# Designing a nanobody against a WYL domain-containing protein

The target is a WYL domain-containing protein from Verrucomicrobiota.

Target sequence: MTQAFEILGKFDHESDCQKLLYAPLAQKLTFRESNVYRVDYEGDSAAVEAFVRQVLLDPISQDVRDATTPAFDKAAFVLDYGMKGGALDLEKETILGYFRSLSNPGFTITKLTLRKRIYVFGADASETPFVRDICNPAIHTWEVKRAA

Starting nanobody, numbered sequentially along the chain: QVQLVESGGGLVQAGGSLRLSCAASGNIDRFYVVGWYRQTPGSQRELVATISSKDFDNAGNTNYVDSVKGRFTISGDNAKNTVYLQMSSLKPEDTAVYYCNLVLVGPRIIQSESYWGQGTQVTVSS

Predicted starting complex, target first:
Amino acid sequence: MTQAFEILGKFDHESDCQKLLYAPLAQKLTFRESNVYRVDYEGDSAAVEAFVRQVLLDPISQDVRDATTPAFDKAAFVLDYGMKGGALDLEKETILGYFRSLSNPGFTITKLTLRKRIYVFGADASETPFVRDICNPAIHTWEVKRAA
Amino acid sequence: QVQLVESGGGLVQAGGSLRLSCAASGNIDRFYVVGWYRQTPGSQRELVATISSKDFDNAGNTNYVDSVKGRFTISGDNAKNTVYLQMSSLKPEDTAVYYCNLVLVGPRIIQSESYWGQGTQVTVSS
Repeated sequence: MTQAFEILGKFDHESDCQKLLYAPLAQKLTFRESNVYRVDYEGDSAAVEAFVRQVLLDPISQDVRDATTPAFDKAAFVLDYGMKGGALDLEKETILGYFRSLSNPGFTITKLTLRKRIYVFGADASETPFVRDICNPAIHTWEVKRAA
Repeated sequence: QVQLVESGGGLVQAGGSLRLSCAASGNIDRFYVVGWYRQTPGSQRELVATISSKDFDNAGNTNYVDSVKGRFTISGDNAKNTVYLQMSSLKPEDTAVYYCNLVLVGPRIIQSESYWGQGTQVTVSS
């Protein structure tokens, strides 16, 4: 069984993409970002959602949503990236270590996948400088999804 | 609120061994995770090993990057709040500054506090 959660700041705004990149951009682009947690599990689906909301979400400053659809459909593209298999991810290991410390959580985690999404806004935006400056092919995998 | 001091670095010949220590002091009153990182000039820090405070006596729950598996061992001592990195079969490519990072887990994982030591140099000569 799988649930995927996208966590976003409630009060975040579109920010200048130049903050993300080493090379200057020819045009003004803006971005939003989120964290995605995909939980493969066996057991109680409601317990998985409770764990995410109680452990991974700050309810004062953040929202959580279903990650199967994009949070911002007006984005020119979404860069979705995360750690390669074989690379070590401290956030993932911290979550798993904490989960192992719980008594009777109501489910077992069979796989945990962490991704980051960068939603880029602006006409004719190219993903090339973003992949070049943000992703490292030695340790990351990534996917770019474009609006139709 | 937490201070980390790394020690045990130095110069060693290839094939040799070193034991790094990360001694934590201050208010450590809850679950934490320690990662050992290493960094060469001009590169980002690379996480090489992790251990949680509840797994200090359980080697089965330690994690390593593939390049050090079988050569490095992470362990901890709860009485001393100290985490160790035993490095064996050292290679010149292990030459780096080694940093420990302690994540003191908050009521929610996103509210955790991260602390870094100043680093200890490891140099492996051929």

All structures and binding effects described here come from computation rather than measurement.

## The three CDR loops

Problem: What does threonine in place of Phe31, in the binder's CDR1, do?

Solution: Predicted binding is reduced. Phe31 rests against the target's helical residues Gly97 and Tyr98, whereas the mutant cannot be placed reliably. Glycine leaves a helix surface open to a flat ring, which small, polar threonine probably cannot cover. Phe31 stays.

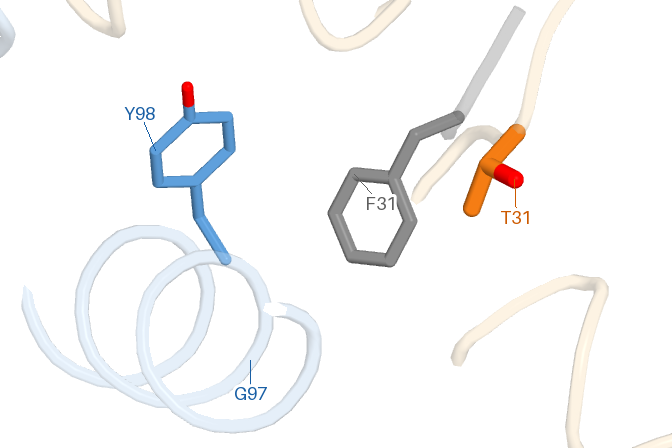
Threonine in place of Phe31 near target Gly97 and Tyr98, with the old side chain gray, the new one orange and target residues blue. Each close-up shows one of several predicted models, with close polar atoms joined by dashes; the text goes by what most predictions agree on, which may be fewer bonds.

Problem: How does glutamate in place of Pro107, in CDR3, fare?

Solution: Predicted affinity rises, and Glu107 is carried forward. Neither residue touches the target consistently, so contacts do not explain the gain. Altered loop flexibility or charge may contribute.

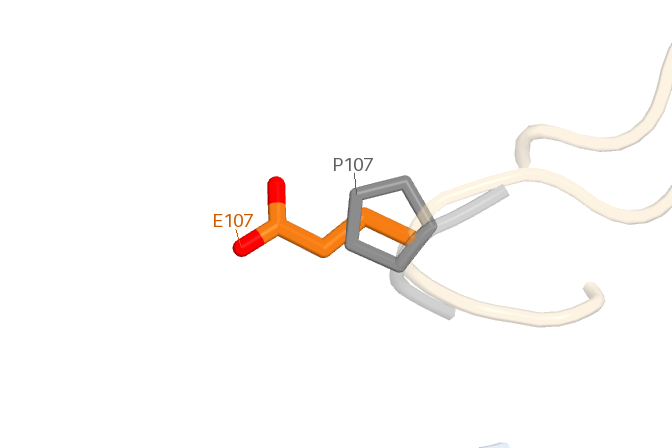
Glutamate in place of Pro107, with no target residue close enough to draw.

Problem: What if CDR2 has arginine in place of Ser52 and serine in place of Asp55?

Solution: The predicted loss is large, and neither replacement is kept. Ser52 grazes target Gly97 and Asp55 forms a salt bridge with target Arg100, but the mutant has no dependable binding position. Losing the charge pair could be responsible, as could bringing a bulky positive residue near Arg100.

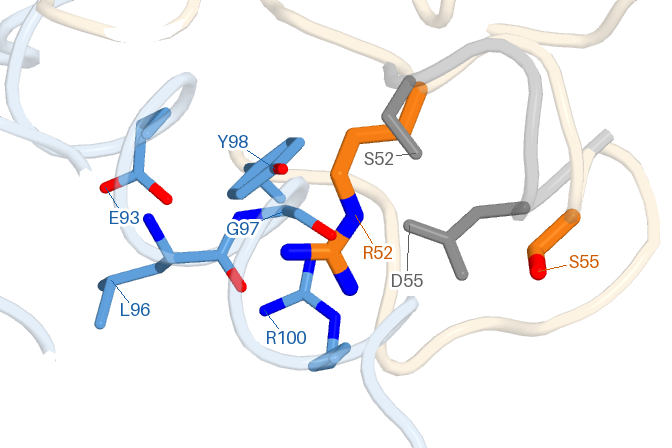
Arginine in place of Ser52 and serine in place of Asp55, laid onto the earlier pose near target Gly97 and Arg100.

Problem: What follows from threonine in place of Val33 in CDR1, with histidine in place of Thr50 in CDR2?

Solution: Predicted affinity falls, so both are dropped. Val33 normally meets target Thr94, and Thr50 meets target Leu90. The mutant's placement is uncertain. Added polarity or bulk may suit this largely nonpolar patch poorly, though the two effects cannot be separated.

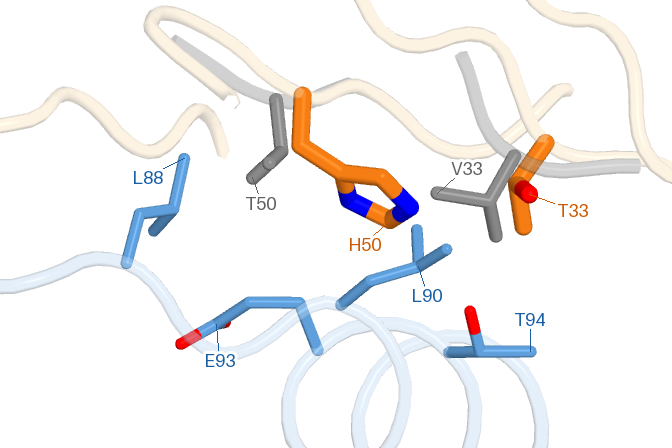
Threonine in place of Val33 and histidine in place of Thr50, beside target Leu88, Leu90, Glu93 and Thr94.

## CDR3 and CDR1

Problem: How does CDR3 respond to glutamine in place of Arg108 and asparagine in place of Gln111?

Solution: Predicted binding is improved, making this the best design so far. Arg108 hydrogen-bonds to the target backbone at Arg53, Gln54 and Leu57, while Gln108 simply lies against target Val55. Position 111 gives up a faint contact with target Asp58, and the binder's Thr50 and Asn63 now reach target Leu88. Better overall seating may outweigh the lost hydrogen bonds, but neither replacement can be credited alone.

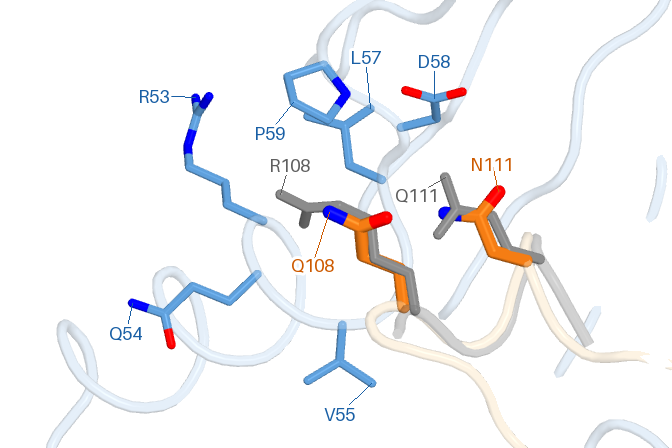
Glutamine in place of Arg108 and asparagine in place of Gln111, with target Arg53, Gln54, Val55, Leu57 and Asp58.

Problem: What happens with proline in place of Ile110, in the same loop?

Solution: There is a large predicted gain, and Pro110 is kept. Ile110 leans on the target's charged Asp58, whereas proline settles against Leu56 and Leu57, more natural partners for a nonpolar side chain. The binder's Gln108 also picks up target Leu57. Because its ring restricts the backbone, proline may hold the loop in a shape that fits.

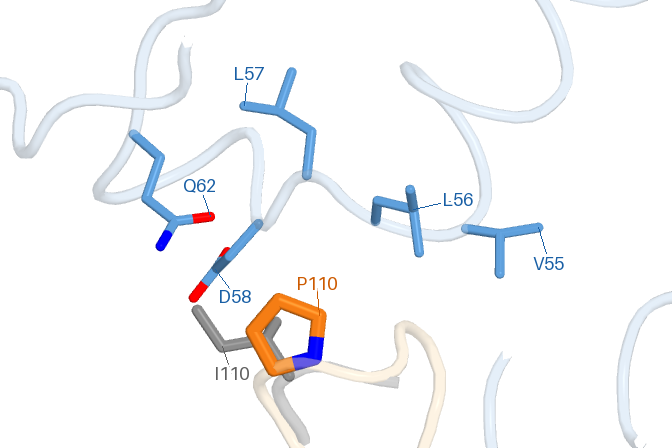
Proline in place of Ile110, beside target Leu56, Leu57 and Asp58.

Problem: What is the effect of tyrosine in place of Val33 in CDR1, with glutamine in place of Asn111 in CDR3?

Solution: Predicted affinity falls sharply, and the pair is discarded. Val33 sits against target Thr94 and Asn111 only brushes target Asp58, while the mutant yields no trustworthy complex. Tyrosine may be too large for the space beside the target helix, although it is not tested alone.

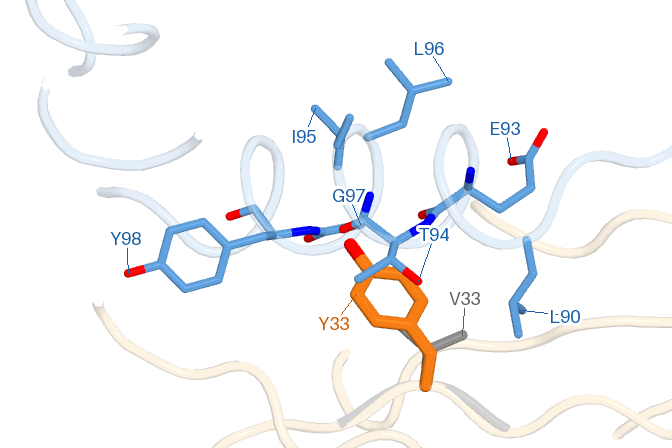
Tyrosine in place of Val33, laid onto the earlier pose near target Leu90, Thr94 and Tyr98.

Problem: What does arginine in place of Pro110 do in CDR3?

Solution: Predicted binding is greatly reduced, so proline stays. Arginine hydrogen-bonds to the target backbone at Gln54 and Leu57 and contacts Asp58, but gives up Leu56. The binder's Gln108 loses target Leu57, and Ile109, despite reaching target Tyr98, loses its backbone hydrogen bond to target Val55. The new bonds apparently cannot make up for the disturbed loop.

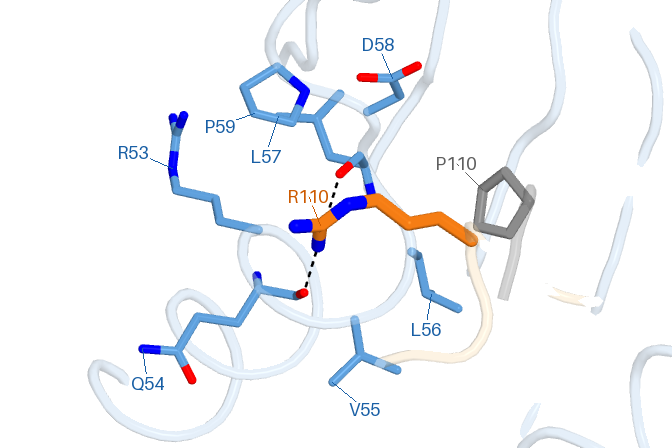
Arginine in place of Pro110, with target Gln54, Val55, Leu56, Leu57 and Asp58.

Problem: And what about alanine in place of Pro110?

Solution: The result is a predicted loss, and alanine is not adopted. It only skims target Val55, Leu56, Asp58 and Gln62, although the binder's Ile109 gains target Tyr98. Being small and nonpolar seems insufficient without the packing surface and backbone restraint of proline's ring.

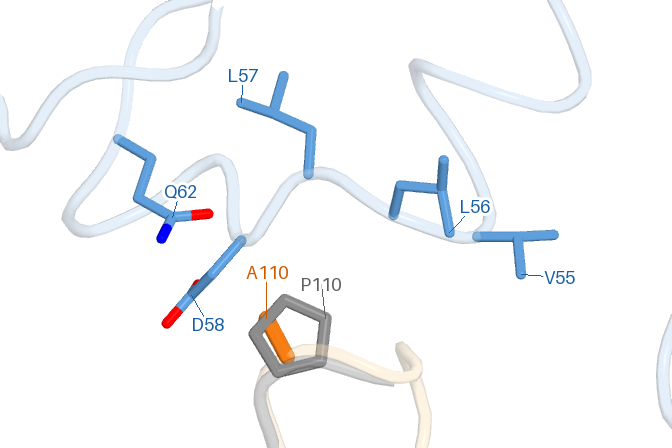
Alanine in place of Pro110, near target Val55, Leu56, Asp58 and Gln62.

Problem: How does a CDR3 mutant fare with tyrosine in place of Ile109 and phenylalanine in place of Asn111?

Solution: Predicted affinity falls steeply, and neither is retained. Ile109 pairs its backbone with target Val55 and nestles among Val55, Leu56, Thr94 and Ile95, while Asn111 hardly reaches target Asp58. With both rings present, no convincing arrangement emerges. Crowding at 109 is plausible, but Phe111 may share responsibility.

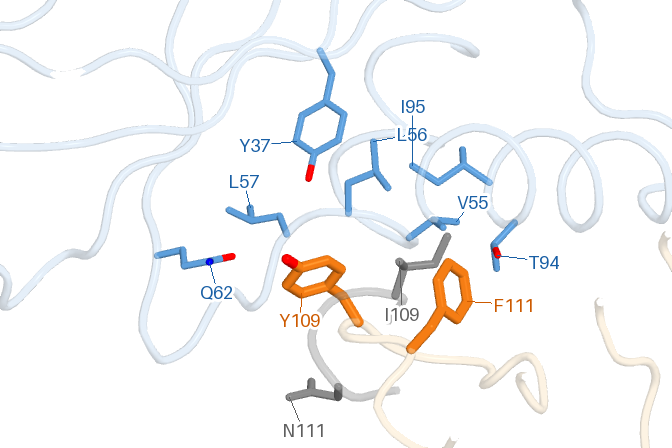
Tyrosine in place of Ile109 and phenylalanine in place of Asn111, with target Val55, Leu56, Thr94 and Ile95.

## CDR2 and the base of CDR3

Problem: What comes of valine in place of Thr50 in CDR2, with tyrosine in place of Asn101 in CDR3?

Solution: Predicted affinity rises, and both join the best design so far. Val50 keeps threonine's contacts with target Leu88 and Leu90 and adds Glu93. Tyr101 presses against target Leu90, which asparagine scarcely reaches, though the binder's Ile109 loses target Leu56. Together, the replacements probably give the Leu88 and Leu90 patch a more hydrophobic cover.

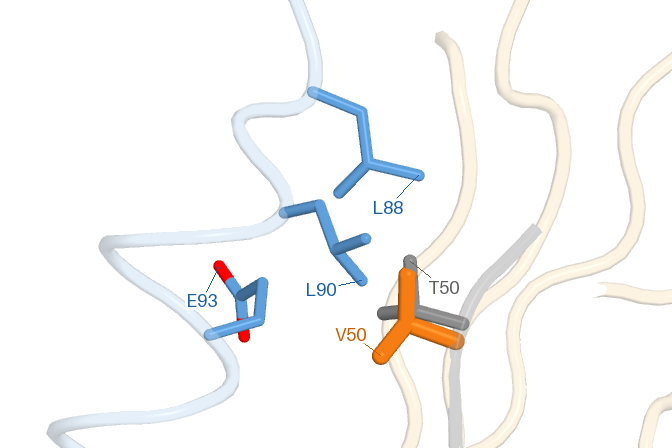
Valine in place of Thr50, beside target Leu88, Leu90 and Glu93.

Problem: What if CDR2 carries isoleucine in place of Ser52 and asparagine in place of Asp55?

Solution: Predicted binding is strongly reduced, and the mutant is set aside. The nanobody shifts, with position 52 grazing target Ile95 instead of Gly97. Neutral Asn55 loses the salt bridge to target Arg100, the binder's Asn61 also leaves Arg100, and Val50 leaves target Leu88. The charge pair may anchor this region, but both mutants that remove it also enlarge residue 52, so the cause remains open.

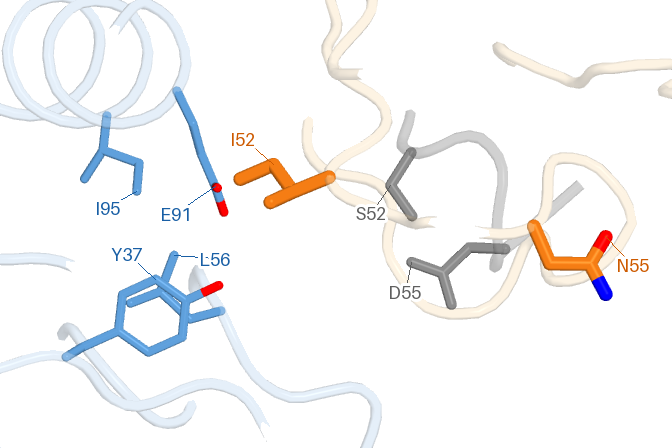
Isoleucine in place of Ser52 and asparagine in place of Asp55, with the old binder laid onto the new pose near target Tyr37, Leu56, Glu91 and Ile95.

## CDR1 position 31 and the CDR3 tip

Problem: How does isoleucine in place of Phe31, in CDR1, affect the design?

Solution: It brings a large predicted loss, so Phe31 remains. The ring now spans target Gly97, Tyr98 and Ser101, and the mutant's position on the target is unresolved. Isoleucine is also hydrophobic, which suggests that the ring's flat shape and reach matter.

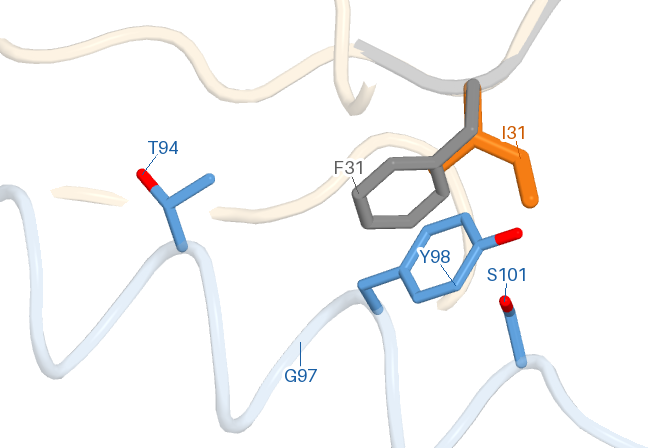
Isoleucine in place of Phe31, laid onto the earlier pose beside target Gly97, Tyr98 and Ser101.

Problem: What do tryptophan in place of Ile109 and tyrosine in place of Asn111 do in CDR3?

Solution: Predicted affinity falls a long way, and both are dropped. Trp109 keeps the backbone bond to target Val55, reaches Leu56 and hydrogen-bonds to Glu91, while Tyr111 hydrogen-bonds to target Asp58. However, position 109 loses target Ile95, and the binder's Gln108 loses target Val55, Leu57 and Pro59. The large rings may make their contacts at the expense of the loop's overall fit.

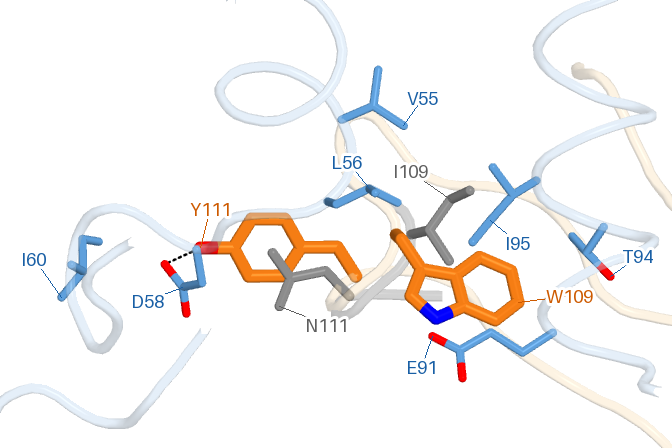
Tryptophan in place of Ile109 and tyrosine in place of Asn111, with target Val55, Asp58, Glu91 and Ile95.

Problem: What results from threonine in place of Pro110, in CDR3?

Solution: Predicted binding is reduced, and proline is retained. Its packing against target Leu56 gives way to glancing contacts with Val55, Leu56 and Asp58. The binder's Ile109 regains target Leu56, but Gln108 loses target Leu57 and Pro59, again suggesting that proline helps position its neighbours.

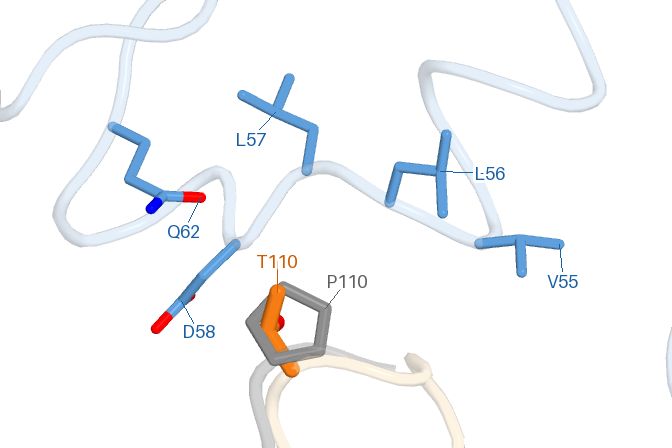
Threonine in place of Pro110, near target Val55, Leu56 and Asp58.

Problem: What happens when valine in place of Phe31 accompanies threonine in place of Pro110?

Solution: The predicted loss is large, and neither is carried forward. Val31 makes no lasting contact, and the binder's Tyr32 takes over target Gly97, Tyr98 and Ser101. Thr110 only brushes target Tyr37 and Leu56, while Val50 loses target Leu88 and Leu90, and Lys54 loses target Ser101. Since Thr110 alone costs less, removing the Phe31 ring probably adds to the damage.

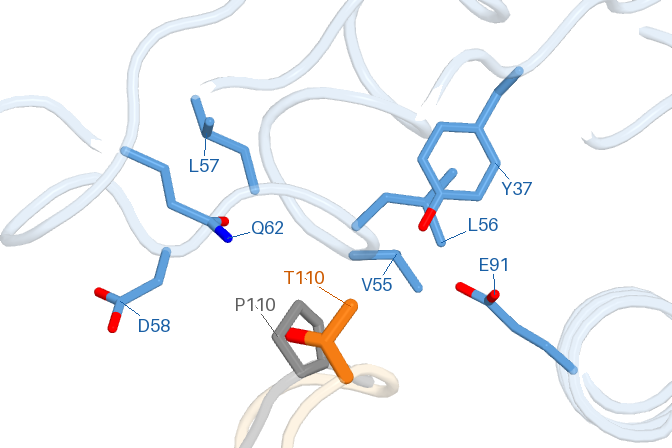
Threonine in place of Pro110 in the double mutant, near target Tyr37, Leu56 and Asp58.

## The whole interface

The best design overall carries Val50, Tyr101, Glu107, Gln108, Pro110 and Asn111. Its predicted binding is greatly improved over the start, and its interface is modelled with confidence.

Final sequence: QVQLVESGGGLVQAGGSLRLSCAASGNIDRFYVVGWYRQTPGSQRELVAVISSKDFDNAGNTNYVDSVKGRFTISGDNAKNTVYLQMSSLKPEDTAVYYCYLVLVGEQIPNSESYWGQGTQVTVSS

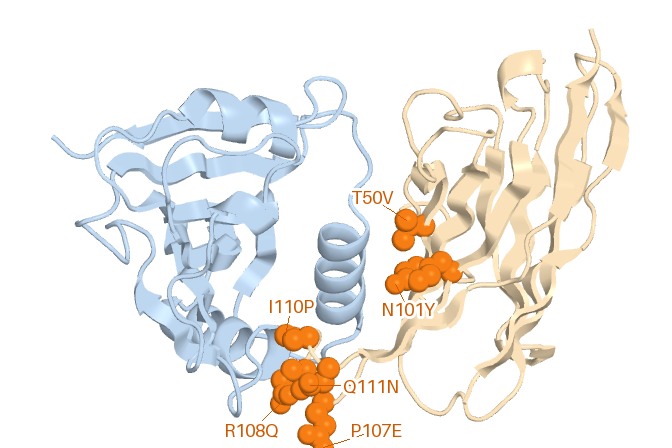
The final complex, with the target pale blue, the binder pale orange and side chains that differ from the start as orange spheres.

Along the target's Val55 to Pro59 stretch, the predictions favor a compact, restrained CDR3. The binder's Pro110 has the clearest support, outperforming isoleucine, arginine, alanine and threonine. Beside it, Ile109 supplies a backbone hydrogen bond and aliphatic packing, and neutral Gln108 lies along the surface. Glutamate is favored over proline at 107 despite making no steady contact.

Along the target's Leu88 to Ser101 stretch, they favor an aromatic ring at binder position 31 and, as a pair, Val50 and Tyr101 over the leucines. Paired replacements also support keeping compact Val33 against target Thr94, a small residue at 52, and negative Asp55 opposite target Arg100.

The predictions disfavor smaller branched residues at 31, paired aromatics at 109 and 111, and bulk at 52 combined with loss of the charge at 55. Extra hydrogen bonds bring no predicted gain in the mutants that disturb the neighbouring CDR3 contacts.